# Nanobody side chains at a helix and strand of a bacterial kinase

The binder covered a helix and a neighbouring strand of a bacterial serine/threonine protein kinase, a surface where lysines and glutamates mingle with a few hydrophobic side chains. All structures and outcomes here are model predictions, untested by experiment.

Target sequence: MKRIKEACICQTLHFMLKEDVGHDYAVRVVRDEIKKYKESLENSKTKYKILEETEQADGSVIIKIKKQYNTAPVGSYLD

Starting nanobody: QVQLVESGGGLVQAGGSLRLSCAASRRTVTLSIMAWFRQAPGKEREFVAKISLIRGSITYGDSVKGRFTISRDNAEYLVYLQMDSLKPEDTAVYYCAASLTLPSDFSESYVDYWGQGTQVTVSS

A model of the two together, with the target as the first chain:
């Protein structure tokens, strides 16, 4: 067992456009992937907070997130 | 940046109705929740209603349940608050709010973007 009192994971995720498809479709796919990602966090009951979500010039998206590490308590780290 | 623009506030007599609207002026992010809060003079800001833009679920504050209806236009990130059976205690500045996070226990601490607010005044 890990001796972890409290923890969080800080991630920067770059959701890339799908290659070899139309641009408008690729942008919609990125938005759908983000929706599914957020749903998966809620479904797993992972505590999280999205700090930033920024669309890039090409339509790809960068998300900065703090989230629970496994089942470890988050304390105040999401605040 | 997302800008939220409210409209529809005004003066109305008790028992009357108003419809507020809120539009996100840019669609550069995937908003998860749009919501309404209100603040009466001398009081803390209170939750009024929210709608999940991902799951479609709707929640109301206890003081407005049955009288207020939140709805959305899927095509435009446009959210409405229909306020019926208005009471003087509904007098407040109403704020549109939006969140990038989709928490099960939504609260003001999750709000990433606030509108400027629109005044609603209900005379007796």
């Amino acid at each position: 067992m890990k001796r972890i009192k409290e923890a969080c994971i800080c991630q920067t995720l770059h959701f890339m456009l799908k290659e070899d498809v139309g641009h408008d479709y690729a942008v919609r796919v990125v938005r759908d992937e983000i929706k599914k990602y957020k749903e998966s966090l809620e479904n797993s009951k992972t505590k999280y907070k999205i700090l930033e979500e920024t669309e890039q010039a090409d339509g790809s998206v960068i998300i900065k997130i703090k989230k629970q590490y496994n089942t470890a308590p988050v304390g105040s780290y999401l605040d | 940046q997302v800008q939220l623009v409210e409209s529809g506030g005004g003066l109305v007599q008790a028992g009357g109705s108003l419809r507020l609207s809120c539009a996100a002026s840019r669609r550069t992010v995937t908003l998860s929740i749009m919501a309404w809060f209100r603040q009466a003079p001398g009081k803390e800001r209170e939750f009024v209603a929210k709608i999940s833009l991902i799951r479609g679920s709707i929640t109301y504050g206890d003081s407005v349940k049955g009288r207020f209806t939140i709805s959305r236009d899927n095509a435009e990130y446009l959210v409405y608050l229909q306020m019926d059976s208005l009471k003087p205690e509904d007098t407040a500045v109403y704020y549109c709010a939006a969140s990038l996070t989709l928490p099960s226990d939504f609260s003001e601490s999750y709000v990433d973007y606030w509108g400027q607010g629109t005044q609603v005044t209900v005379s007796s």

Numbering runs sequentially along each chain, not by an antibody scheme. The target's helix included Ile34, Lys35, Lys38, Glu39, Glu42 and Asn43, and its strand included Tyr48, Ile50 and Glu53. Each mutant was built on and compared with the reference, the best design up to that point.

## 1. T30L + L102P

Predicted affinity rose, and this mutant became the reference. In CDR1, Leu30 kept threonine's contacts with the target's Ile34 and Lys35 and its backbone hydrogen bonds to Lys38 and Glu53. In CDR3, Pro102 retained leucine's contact with target Glu42 and backbone bond to Tyr48, while also resting against Lys38 and Tyr48. The binder's Arg55 gained a salt bridge to Glu42. Proline may have stiffened the loop helpfully, though neither replacement was tested alone.

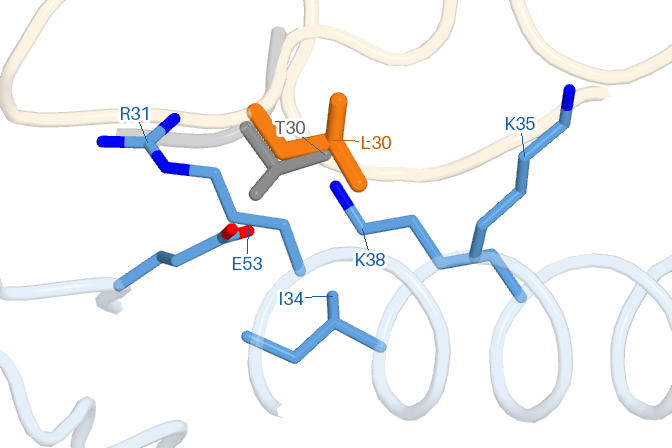
T30L beside target Ile34, Lys35 and Lys38, with the old side chain gray, the new one orange and target residues blue. Dashes in these pictures mark polar contacts in a single prediction; only those that persist from model to model count as bonds in the text.

## 2. T28A + S104M

This mutant scored below the reference. Thr28 in CDR1 had grazed the target's Arg31, Glu53 and Glu55, whereas alanine settled against Glu55 alone. Position 104 in CDR3 hardly reached target Tyr48 with either side chain. These small changes did not explain the decline.

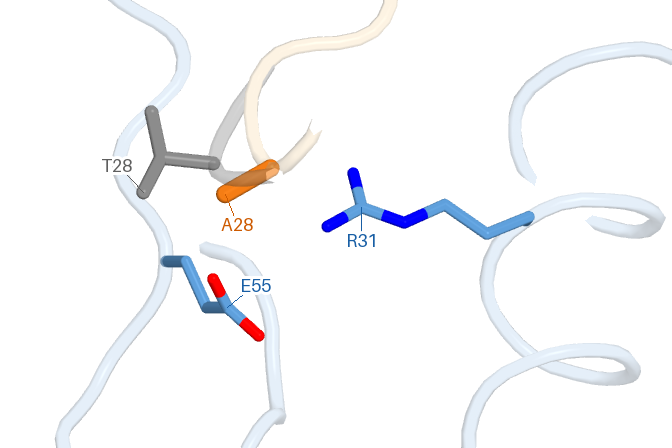
T28A with target Arg31 and Glu55.

## 3. I54V + P102K

Predicted affinity fell sharply. In CDR2, the shorter Val54 still met the target's Lys35 and Glu39 but no longer reached Lys38. Lys102 kept the backbone bond to target Tyr48 but lost proline's packing against that residue and Lys38. Both replacements thus uncovered Lys38, whose hydrocarbon stem may be a useful nonpolar surface.

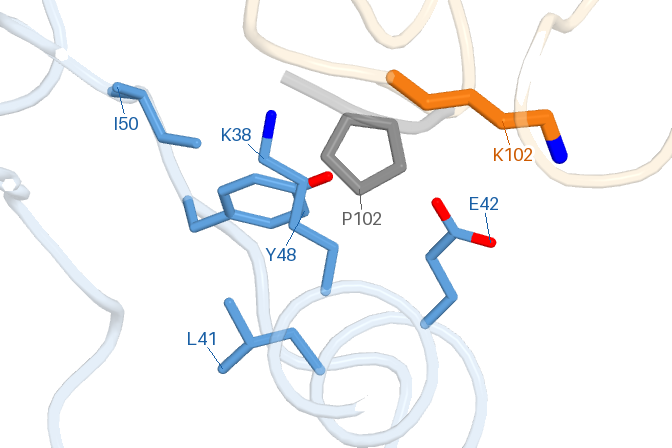
P102K among target Lys38, Glu42 and Tyr48.

## 4. T28N + I54Y + S109Q

The triple mutant scored far below the reference and could not be placed reliably on the target. Ile54 had lain against the target helix, where tyrosine may have been too bulky. However, the peripheral Thr28 also changed, as did Ser109 in CDR3, whose backbone had bonded to target Lys49.

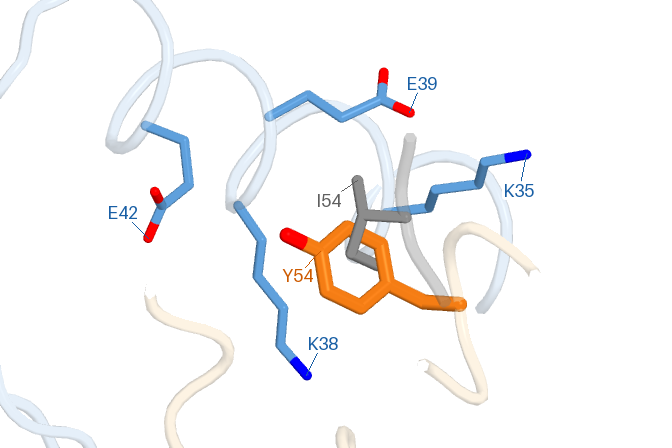
I54Y near target Lys35, Lys38 and Glu39.

## 5. R27N

Predicted affinity was essentially unchanged, and the reference stayed. Arg27 in CDR1 had only brushed the target's Arg31 and Glu55, and asparagine brushed Arg31 alone. The positive charge apparently contributed little at this edge.

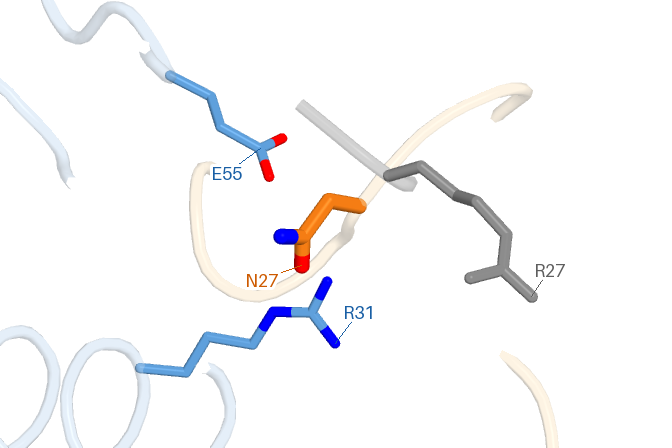
R27N with target Arg31 and Glu55.

## 6. L100F

This single replacement lowered predicted affinity greatly. Leu100 in CDR3 had nestled against the target's Ile50, Glu52 and Glu53, with its backbone bonded to Lys38. Phenylalanine kept all but the Glu52 contact, yet binder Leu30 lost touch with Lys35 and Pro102 with Lys38. The rigid ring probably fitted poorly enough to shift its neighbours.

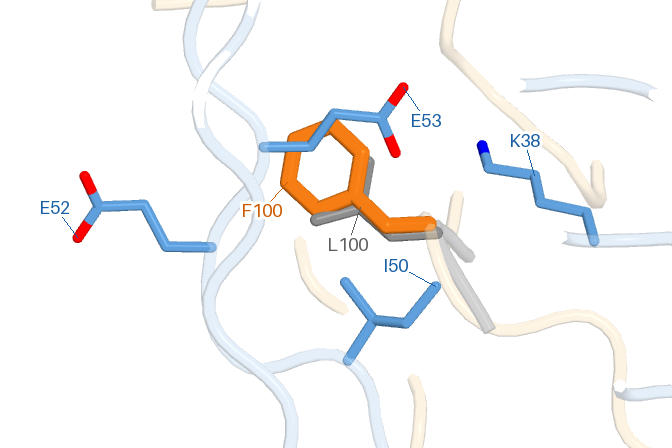
L100F beside target Lys38, Ile50, Glu52 and Glu53.

## 7. L100N

The mutant scored far below the reference, with no dependable binding arrangement. Asparagine is close to leucine in size but polar, so it presumably made a poor partner for target Ile50. Together with the phenylalanine result, this suggested that both shape and hydrophobicity mattered here.

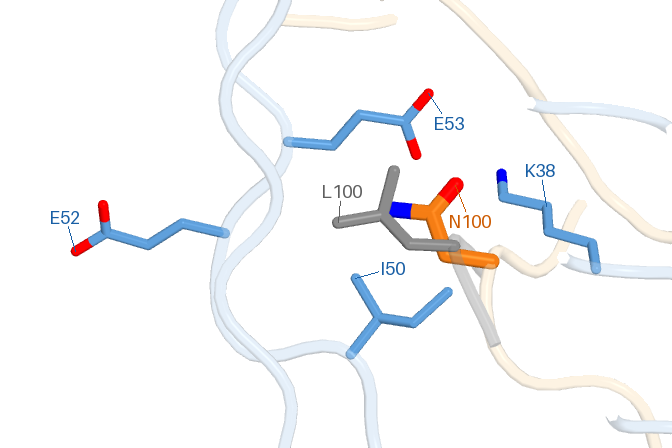
L100N beside target Lys38, Ile50, Glu52 and Glu53.

## 8. T28N + T101I

Predicted affinity dropped steeply, and the binder's position became uncertain. Thr101 in CDR3 had touched the target's Tyr48 and Lys49 and hydrogen-bonded to the backbone of Ile50. Isoleucine lacks the hydroxyl for that bond, a plausible cause, although T28N had also been part of mutant 4.

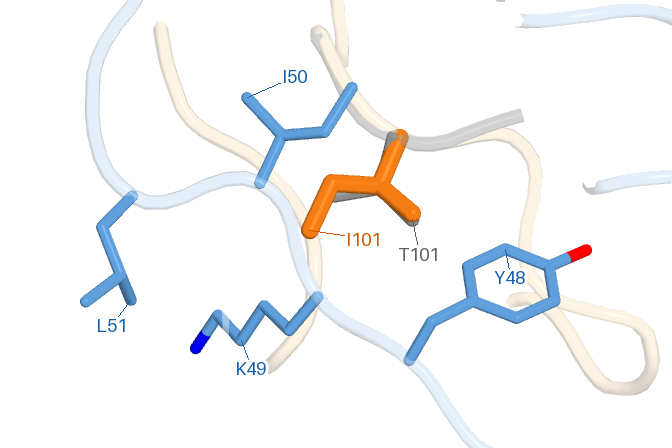
T101I laid onto the reference pose, near target Tyr48, Lys49 and Ile50.

## 9. R27N + L30V + I54L

This combination scored above the reference and replaced it. Val30 preserved leucine's contacts and backbone bonds while adding packing against the target's Arg31 and Lys38. Leu54 stayed on target Lys38 and Glu39 and traded Lys35 for Glu42. The binder's Ser32 lost its hydrogen bond to Lys38. Since R27N alone had been neutral, the gain probably came from a closer aliphatic fit along the helix at position 30, 54 or both.

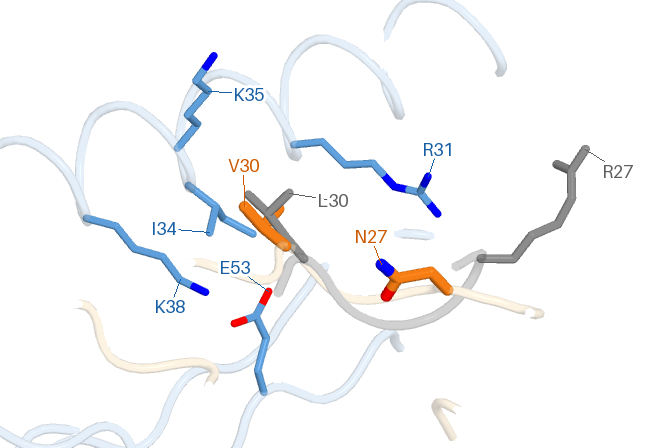
L30V and R27N with target Arg31, Ile34, Lys35 and Lys38.

## 10. R55T + P102R

A large fall in predicted affinity followed, and no trustworthy complex emerged. Arg55 in CDR2 had formed a salt bridge with the target's Glu42 and a hydrogen bond with Asn43, which short, neutral threonine could hardly reproduce. Arg102 meanwhile put a long, charged side chain where proline had fitted next to target Lys38. Either could have been responsible.

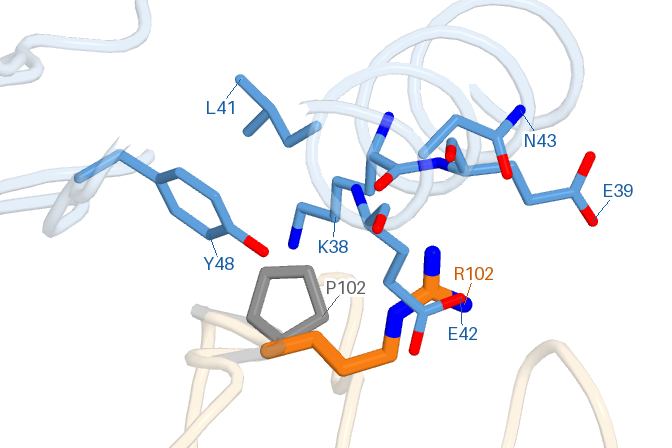
P102R laid onto the reference pose, near target Lys38, Glu42 and Tyr48.

## 11. P102A + P103L

This pair scored below the reference. Ala102 held the backbone bond to target Tyr48 but gave up proline's packing against Lys38, Glu42 and Tyr48. Leu103, like the proline before it, only skimmed Tyr48, and binder Ser109 lost its bond to target Lys49. Alanine seemed too small to fill the site, though removing two prolines may also have loosened the loop.

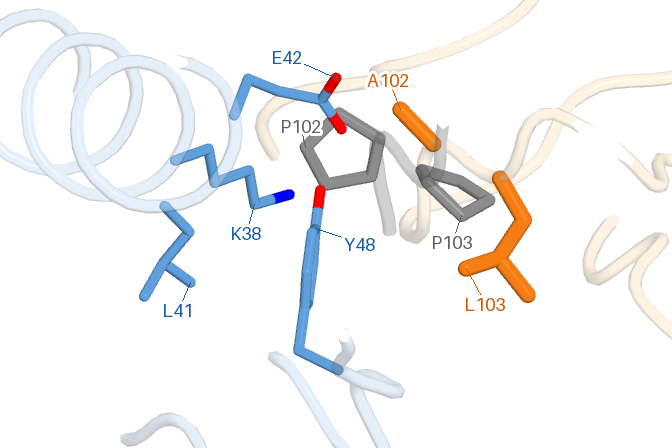
P102A and P103L with target Lys38, Glu42 and Tyr48.

## 12. P103G

Predicted affinity rose, making this mutant the new reference. Pro103 had scarcely met target Tyr48, whereas Gly103 made a backbone hydrogen bond to Glu42. Glycine has the amide hydrogen that proline lacks, and its flexibility probably helped orient it. The binder's Pro102 also reached target Leu41, while Leu54 lost contact with Glu42.

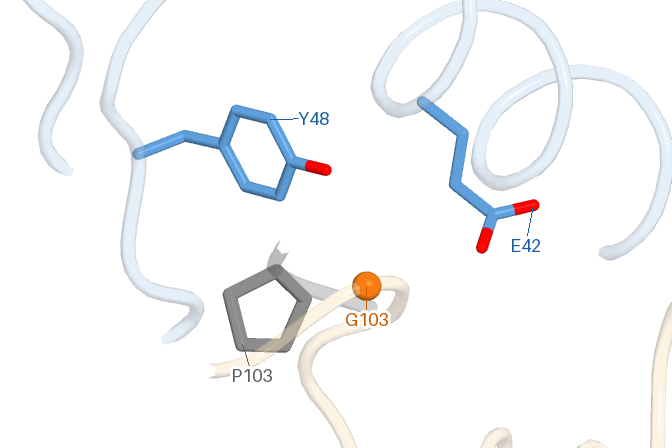
P103G with target Glu42 and Tyr48.

## 13. L54K

The mutant scored far below the reference, and its placement was unreliable. Leu54 had rested on the target's Lys35, Lys38 and Glu39. Although lysine might have paired with the glutamate, repulsion from the two target lysines and the loss of leucine's branched surface likely mattered more.

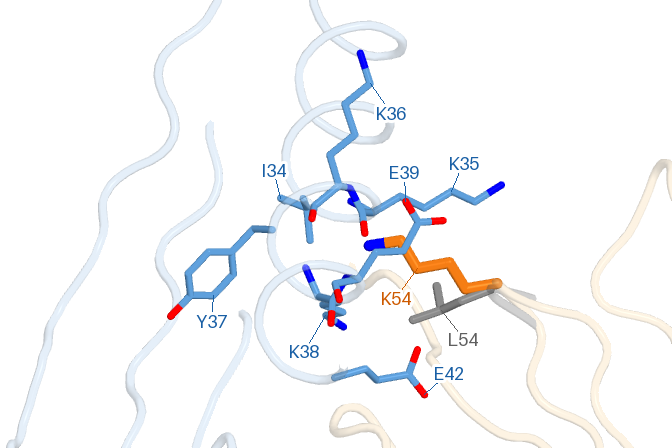
L54K laid onto the reference pose, near target Lys35, Lys38 and Glu39.

## 14. V29K + T101W

Predicted affinity fell heavily, leaving no credible docked structure. Val29 in CDR1 had leaned on target Glu53, so lysine offered a possible charge partner. Trp101, however, replaced the hydroxyl bonded to the target's Ile50 backbone with a large ring. The two effects could not be separated.

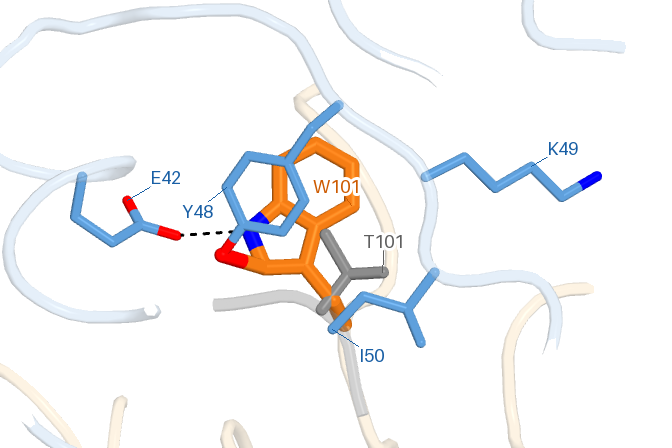
T101W near target Tyr48, Lys49 and Ile50.

## 15. N27T + L100F + P102T

This mutant scored far below the reference. Thr27 gained a hydrogen bond to target Glu55, and Thr102 bonded to Glu42 and Tyr48, but proline's packing against Lys38, Leu41 and Tyr48 disappeared, along with binder Gly103's bond to Glu42. Phe100 kept leucine's contacts, yet had been damaging alone. The added hydrogen bonds apparently could not offset a poorer fit.

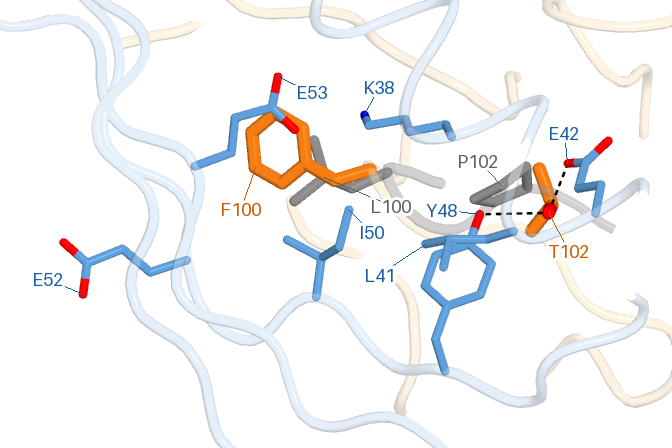
P102T and L100F with target Lys38, Glu42, Tyr48 and Ile50.

## 16. T101Q + Y110D

Predicted affinity declined sharply. Gln101 still bonded to the target's Ile50 backbone, but lay against Ile50 instead of Tyr48. In CDR3, Tyr110 had covered target Lys49, whereas aspartate found no stable partner despite its complementary charge. Binder Leu100 also lost Ile50, and Ser109 its bond to Lys49, suggesting that the loop had shifted along the strand.

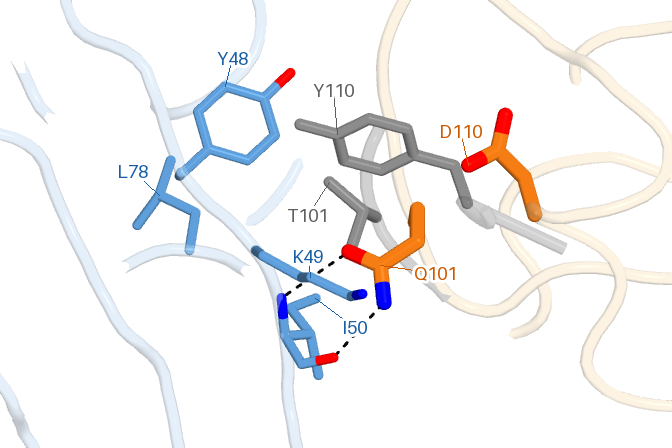
T101Q and Y110D with target Tyr48, Lys49 and Ile50.

## 17. N27T + P102V

The mutant scored far below the reference. Position 27 still only grazed target Arg31. Val102 kept the Glu42 contact and the backbone bond to Tyr48 but lost packing against Lys38, Leu41 and Tyr48, and binder Gly103 lost its bond to Glu42. Valine was the likelier cause, implying that hydrophobicity could not substitute for proline's ring.

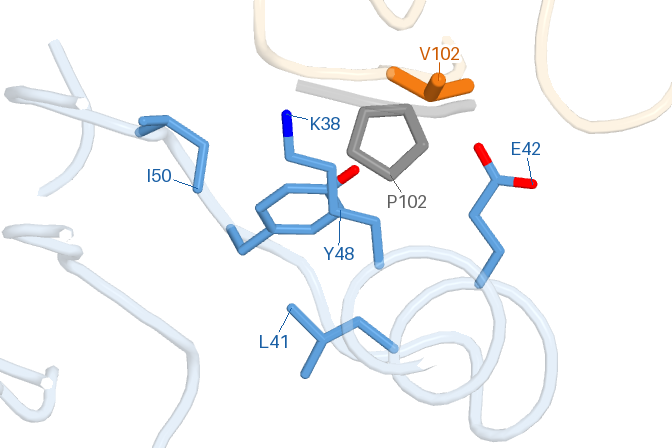
P102V among target Lys38, Leu41, Glu42 and Tyr48.

## 18. R55K

Predicted affinity fell although the charge was conserved. Lys55 kept the hydrogen bond to target Asn43, but lost arginine's salt bridge with Glu42 and its bond to the Glu39 backbone. Binder Gly103 also let go of Glu42. Arginine's broad guanidinium group could probably serve more partners at once than lysine's single amine.

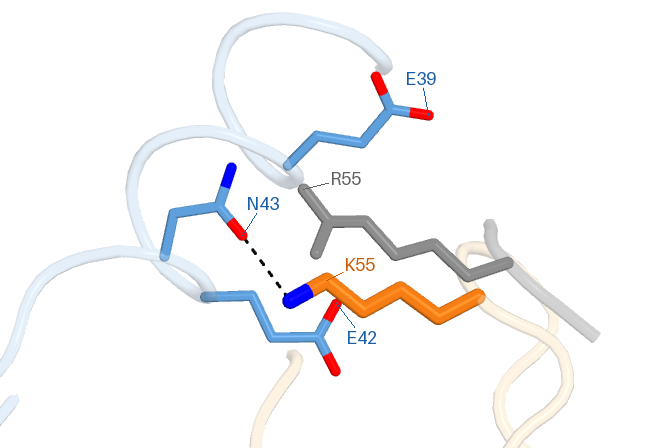
R55K with target Glu39, Glu42 and Asn43.

## What the predictions favor on this target

Mutant 12 was the best design overall. It carried R27N, T30V, I54L, L102P and P103G, scored far above the starting nanobody, and had a confidently modelled interface.

Final nanobody: QVQLVESGGGLVQAGGSLRLSCAASRNTVVLSIMAWFRQAPGKEREFVAKISLLRGSITYGDSVKGRFTISRDNAEYLVYLQMDSLKPEDTAVYYCAASLTPGSDFSESYVDYWGQGTQVTVSS

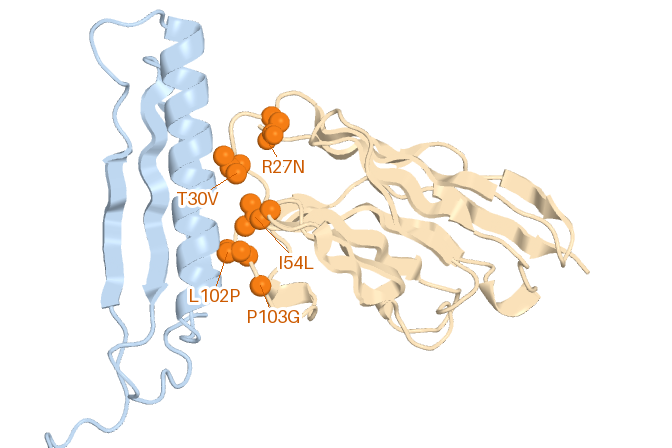
The final complex, with the target pale blue, the binder pale orange and side chains that differ from the start as orange spheres.

Along the target helix, the predictions favored aliphatic binder side chains, Val30 and Leu54, lying against Ile34 and the stems of Lys35 and Lys38. The target's Glu42 was best served by a salt bridge from Arg55 and a backbone bond from Gly103. Toward the strand, the preferred binder residues were Leu100 against target Ile50, Thr101 bonded to its backbone, and Pro102 fitted among Lys38, Leu41, Glu42 and Tyr48. Ser109 and Tyr110 met target Lys49, while binder position 27 appeared to matter little.

Single replacements argued against phenylalanine or asparagine at binder position 100 and lysine at 54 or 55. Every mutant that replaced Thr101 or Pro102 also scored lower, although always with other changes present. Despite this target's many charges, the predictions favored close-fitting side chains and well-placed backbone bonds over simply adding charged or polar groups.